# Tuning a nanobody against a bacterial LuxR-type domain

The starting design is a nanobody set against a bacterial protein containing a LuxR-type helix-turn-helix domain. All structures and outcomes here are computed, and none has been tested experimentally.

Target: MKRVSPIKALTNREREILKLIAEGNSNKKVARKLGISVRTVEHHRLSIMRKLGVSNTASLIKYAIKAGFADLT

Starting nanobody: QVQLVESGGGLVQAGGSLRLSCAASGFTFSILLTWWYRQAPGKEREWVAAIFSDDDETWYADSVKGRFTISRDNAKNTVYLQMNSLKPEDTAVYYCNVIAIDPDDDLYRYWGQGTQVTVSA

In silico complex, binder last:
């Protein structure tokens, strides 16, 4: 039986960004930690939100905690 | 001026209880969520519990589930950690941590100075 989870649709980079956002890092801090531009972080963040079906940062963080702490640990 | 002040730490015997408080003041951005973290000597800081400000949804680390309860008093801008059935392994400095969100949907993280909890056998 095949199980499909929205968090499994994320790339490895998107999972890294989601974890850093859930830890409360600003876009600038995420960009610095990953060695990418703030614009690139923003593009990844929008892609993550679309893939997870969430429309704001509060919901994104709640989703990450609910699904991601179990998956990210 | 943004301030987070932890209080309620102390020395307690194993099996005892403590209630920690984290009082927040001076925030101009919306508080999104509050964490409790702890750091024992020689160990990495670890998260313990979290509460969201909008609906009071809570989360706990496995090591404290069933023993610790996080709660919030919106009128006092204060988050509490009720710690029951304390063990020597719970000995640590406990920190509160606030994540706030600005009008542009970006995040800001603030730390308190910590309060010591010591659990003796």

Residues are numbered sequentially along each chain, not by an antibody scheme. The nanobody's Leu32 and Trp35 in CDR1, and Phe52 and Trp59 in CDR2, cover a helical face of the target running from Ala58 to Phe69. Its Asp54 and Asp55 pair with target Lys62, and its Glu57 with target Lys66. CDR3 lies along the target's Glu23–Asn27 stretch and reaches Arg45 and Thr57.

Each mutant carries one or two replacements in the nanobody and is compared with the baseline, the best design so far.

## Ile99→Leu

With Ile99→Leu, predicted binding comes out weaker than for the baseline. Ile99 in CDR3 rests against target Gly24, whereas the mutant has no reliable pose. The two side chains are isomers, which suggests that shape matters here. The baseline stays.

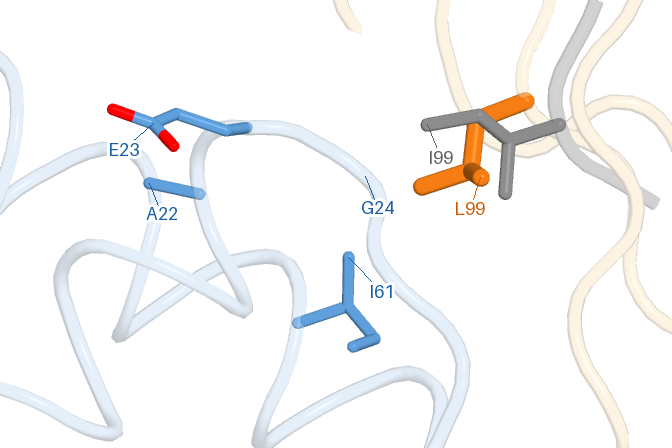
Ile99→Leu near target Ala22, Glu23, Gly24 and Ile61, with the old side chain gray, the new one orange and target residues blue. Each close-up shows one of several predicted models, with close polar atoms joined by dashes; the text counts only contacts that most of the models share.

## Ile99→Lys

The Ile99→Lys mutant is predicted to bind far more loosely and is dropped. Again no dependable pose emerges. A long, charged side chain is probably a poor substitute for a compact hydrophobic one against Gly24.

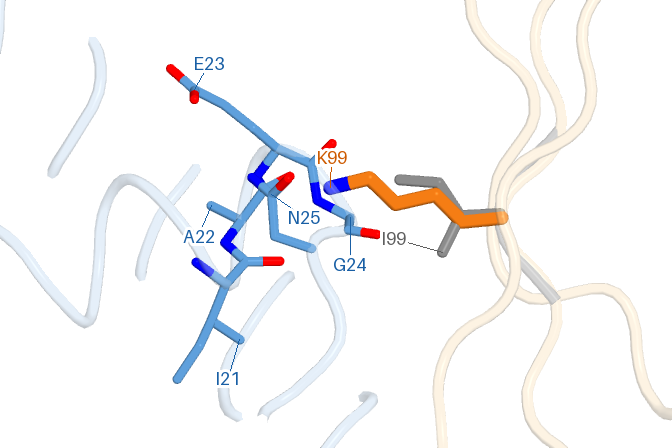
Ile99→Lys, laid onto the baseline's pose, beside target residues Ile21 to Asn25.

## Asp106→His

Asp106→His shifts modelled binding unfavorably. This CDR3 aspartate sits against target Ser26 and Asn27 and hydrogen-bonds to the Asn27 backbone. Histidine holds no lasting contact, perhaps because its ring cannot match that geometry, and the neighboring Leu107 loses target Ile21. Aspartate is retained.

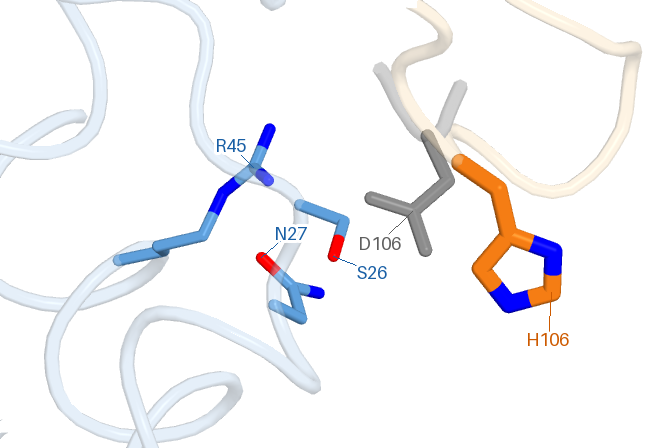
Asp106→His with target Ser26, Asn27 and Arg45.

## Leu107→Ala and Tyr108→His

With Leu107→Ala and Tyr108→His together, predicted binding is stronger, and the mutant becomes the baseline. Leu107 contacts target Ile21, Gly24, Thr57 and Ile61. Alanine keeps only Gly24 but adds a backbone-to-backbone hydrogen bond with Ser26. Tyr108 has no persistent contact, and histidine merely grazes Gly24.

Elsewhere, the nanobody's Arg109 gains a backbone hydrogen bond with Gly24, Asp105 reaches target Asn56, and Leu32 takes up the Ile61 contact that Phe52 loses. Less bulk may let CDR3 settle closer, though neither replacement can be credited alone.

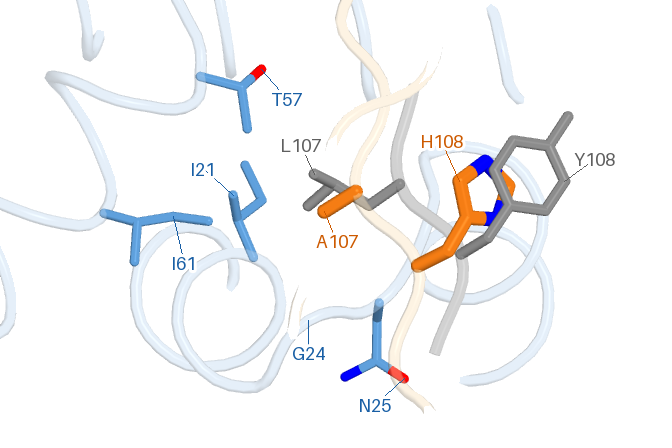
Leu107→Ala and Tyr108→His with target Ile21, Gly24, Asn25, Thr57 and Ile61.

## Phe52→Ile and Ile101→Arg

The expected effect of Phe52→Ile with Ile101→Arg on affinity is strongly detrimental, so both are discarded. In the baseline, Phe52 lies on target Lys62 and Ile65, and Ile101 of CDR3 on Thr57. The mutant cannot be placed with confidence. Losing the ring, crowding Thr57 with a large cation, or both could be responsible.

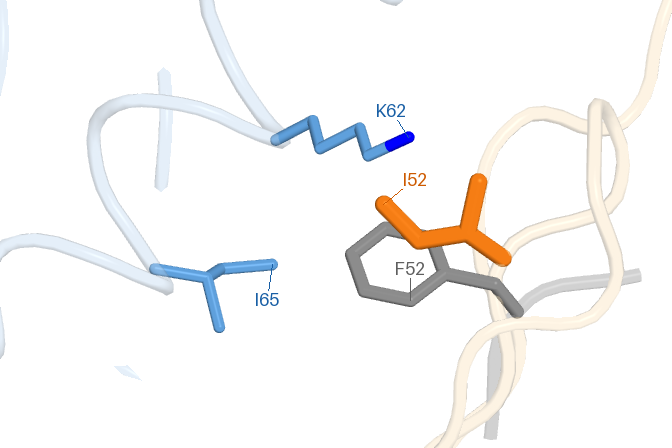
Phe52→Ile with target Lys62 and Ile65.

## Arg109→Ser

The Arg109→Ser mutant is predicted to bind more tightly and takes over as the baseline. Serine gives up arginine's packing and hydrogen bond with target Glu23, while preserving the Gly24 contact and backbone hydrogen bond. Lost contacts do not explain a gain, but a short side chain may be easier to accommodate where the backbones meet.

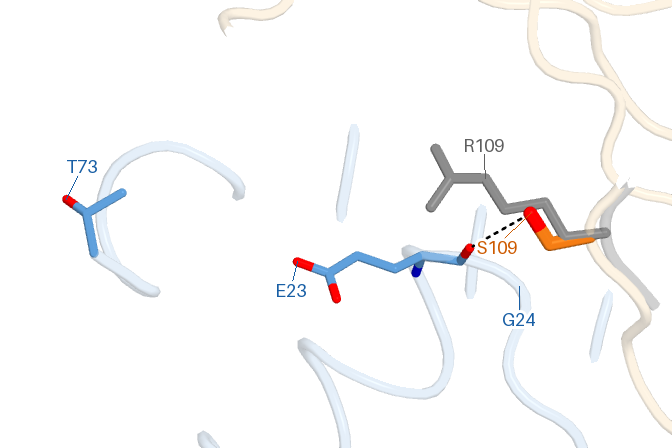
Arg109→Ser with target Glu23, Gly24 and Thr73.

## Asp106→Gln

Once Asp106→Gln is introduced, the nanobody is expected to bind much as before. Glutamine loses target Ser26 but still touches Asn27 and hydrogen-bonds to its backbone. Since histidine loses that bond and fares worse, the bond seems to matter more than the negative charge. The baseline keeps aspartate.

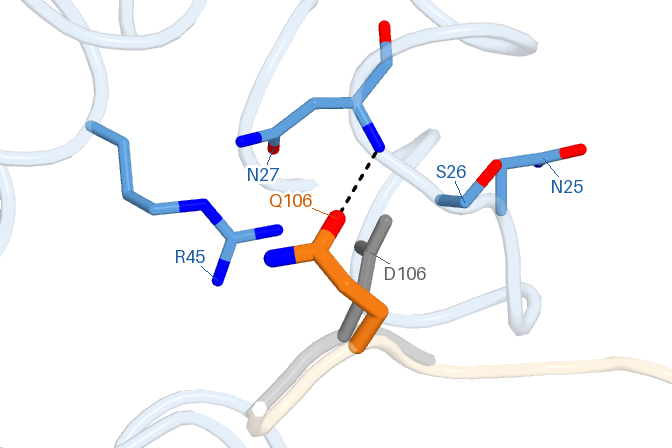
Asp106→Gln with target Asn25, Ser26, Asn27 and Arg45.

## Phe52→Leu

Phe52→Leu leaves modelled binding about where it was and is not carried forward. Leucine stays on target Lys62 but no longer reaches Ile65. The nanobody's Leu32 gains contact with Lys62, while Asp55 loses its salt bridge to it. Neither the ring nor that bridge appears essential.

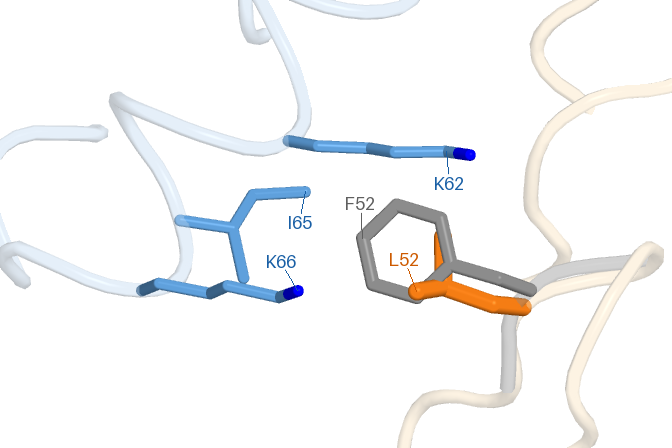
Phe52→Leu with target Lys62, Ile65 and Lys66.

## Leu33→Val

With Leu33→Val, predicted binding is about equal to that of the baseline, which stands. Leu33 in CDR1 only brushes target Ile61 and Ile65, and valine brushes Ile65 alone. A smaller hydrophobic side chain seems sufficient for so light a contact.

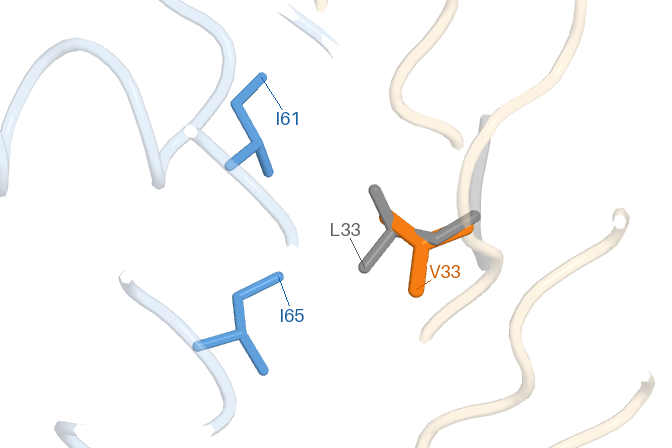
Leu33→Val with target Ile61 and Ile65.

## Asp105→Trp

The expected effect of Asp105→Trp on affinity is severely detrimental. Asp105 in CDR3 forms a salt bridge with target Arg45, lies against Asn56 and Thr57, and hydrogen-bonds to both the side chain and backbone of Thr57. Tryptophan keeps the Asn56 contact and the bonds from its own backbone to Arg45 and Thr57. It loses the carboxylate's interactions, which bulk apparently cannot replace. Aspartate stays.

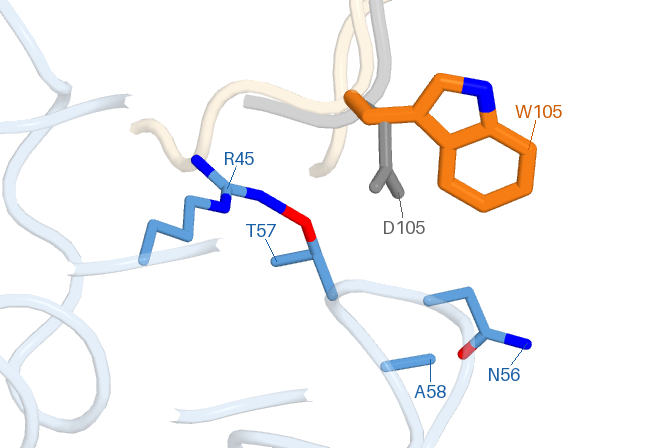
Asp105→Trp with target Arg45, Asn56, Thr57 and Ala58.

## Leu33→Glu

The Leu33→Glu mutant is predicted to bind far more loosely and is set aside. Leucine's light touch on target Ile61 and Ile65 gives way to an uncertain pose. A carboxylate beside these isoleucines would probably shed water without finding a polar partner.

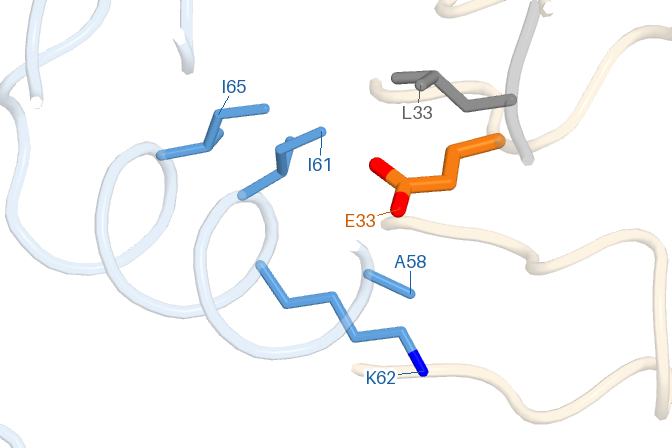
Leu33→Glu with target Ala58, Ile61, Lys62 and Ile65.

## Leu32→Phe

Once Leu32→Phe is in place, the nanobody is expected to bind about as before. The ring retains leucine's contacts with target Ala58 and Ile61 and extends to Lys62. There seems to be room for it but little reward, and leucine remains.

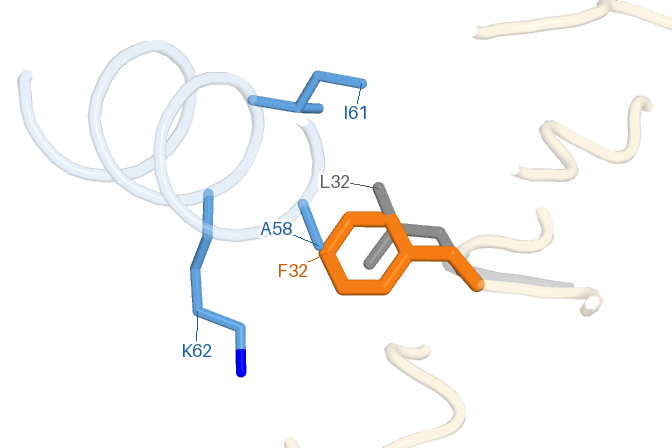
Leu32→Phe with target Ala58, Ile61 and Lys62.

## Asp105→Ser

Asp105→Ser shifts modelled binding sharply for the worse and is not kept. Only the bonds from its own backbone to target Arg45 and Thr57 survive. The salt bridge, the other Thr57 hydrogen bonds and the packing on Asn56 and Thr57 disappear. Small and large substitutes both fare badly, pointing to a need for the carboxylate itself.

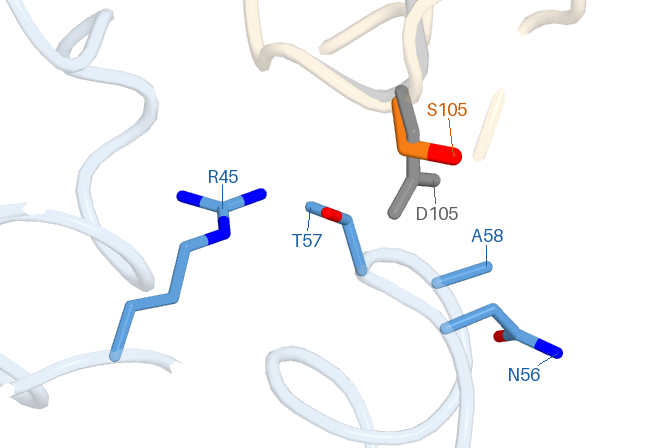
Asp105→Ser with target Arg45, Asn56, Thr57 and Ala58.

## Asp54→Gly and Ser109→Phe

With Asp54→Gly and Ser109→Phe, predicted binding is much weaker, and the baseline holds. Glycine forfeits the salt bridge to target Lys62. Phenylalanine lies on target Glu23 and Gly24 but lacks serine's backbone hydrogen bond to Gly24.

Other CDR3 contacts slip too: Asp105 loses its backbone bond to Arg45, Asp106 leaves Ser26, and Ile99 trades Glu23 for Ile61. Trp59 in CDR2 picks up Phe69. The ring may displace CDR3, but its effect cannot be separated from that of the lost charge.

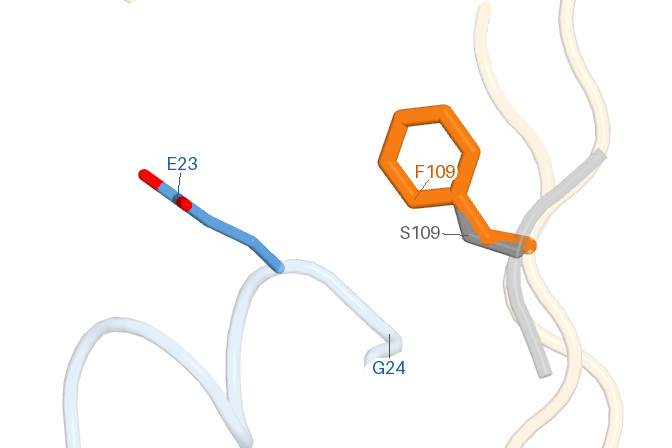
Ser109→Phe with target Glu23 and Gly24.

## Leu33→Ile

The expected effect of Leu33→Ile on affinity is beneficial, making this mutant the baseline. Where leucine skims target Ile61 and Ile65, isoleucine skims only Ile65, and the nanobody's Leu32 now reaches Lys62. These contacts do not account for the gain, since valine and the earlier mutants that added a Lys62 contact bring none.

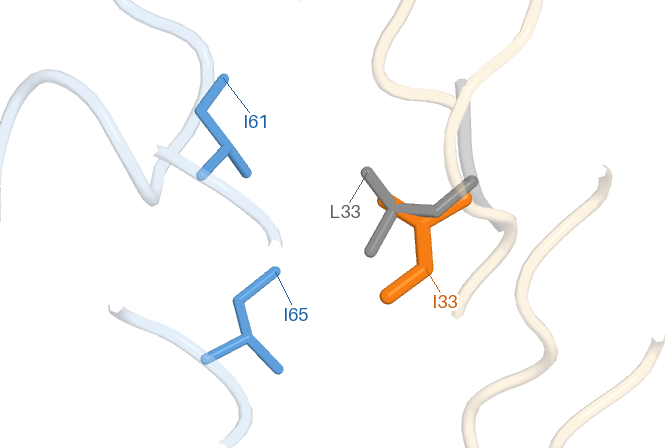
Leu33→Ile with target Ile61 and Ile65.

## Leu32→Met

The Leu32→Met mutant is predicted to bind more loosely, so leucine stays. Methionine keeps target Ala58 and Ile61 but loses Lys62, while the nanobody's Trp59 gains Ile65. Its flexible chain may fill this spot less firmly than leucine or phenylalanine.

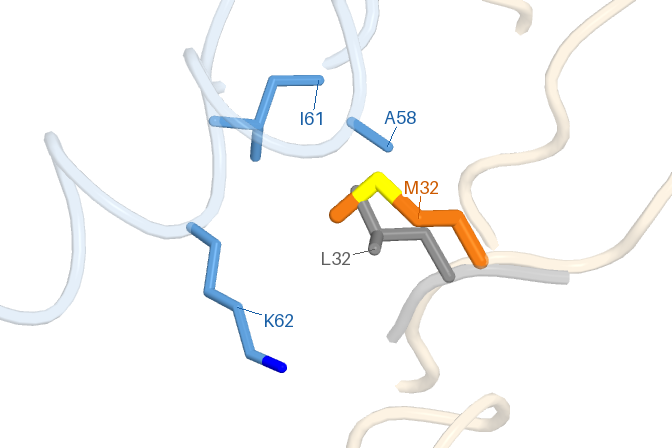
Leu32→Met with target Ala58, Ile61 and Lys62.

## The final design

The best design carries Leu33→Ile, Leu107→Ala, Tyr108→His and Arg109→Ser. It has a confidently modelled interface and is predicted to bind far better than the start.

Final nanobody: QVQLVESGGGLVQAGGSLRLSCAASGFTFSILITWWYRQAPGKEREWVAAIFSDDDETWYADSVKGRFTISRDNAKNTVYLQMNSLKPEDTAVYYCNVIAIDPDDDAHSYWGQGTQVTVSA

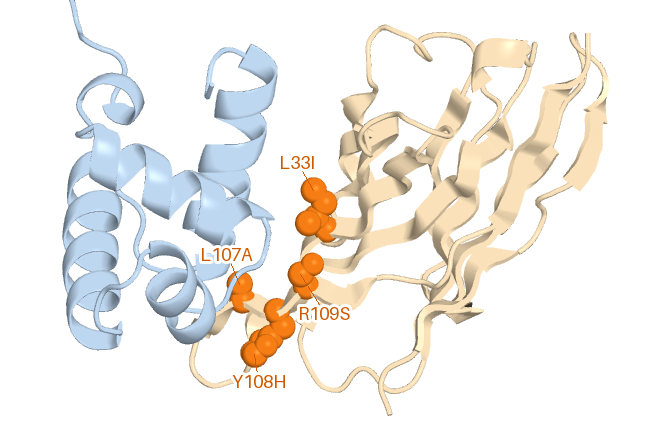
The final complex, with the target pale blue, the nanobody pale orange and side chains that differ from the start as orange spheres.

## What this target wants

Along the target's Gly24–Asn27 loop, the predictions favor close backbone pairing. Small residues suit nanobody positions 107 and 109, although alanine at 107 is tested only alongside His108. Position 106 does best with a side chain that hydrogen-bonds to the Asn27 backbone, such as aspartate or glutamine, and position 99 prefers isoleucine to leucine or lysine.

At target Asn56 and Thr57, the predictions strongly favor aspartate at 105. Its Arg45 salt bridge is absent from the final model, so its hydrogen bonds to Thr57 may matter most.

On the target's Ala58–Phe69 helix, they favor hydrophobic cover: leucine or phenylalanine at 32, isoleucine at 33, and phenylalanine or leucine at 52. Trp35, Trp59 and the acidic CDR2 residues facing Lys62 and Lys66 remain throughout the baselines, though none is tested alone.

The predictions argue against charge at nanobody positions 33 and 99, methionine at 32, histidine at 106 and loss of the carboxylate at 105. Arginine at 101 and phenylalanine at 109 are also suspect, but each appears only with a second replacement.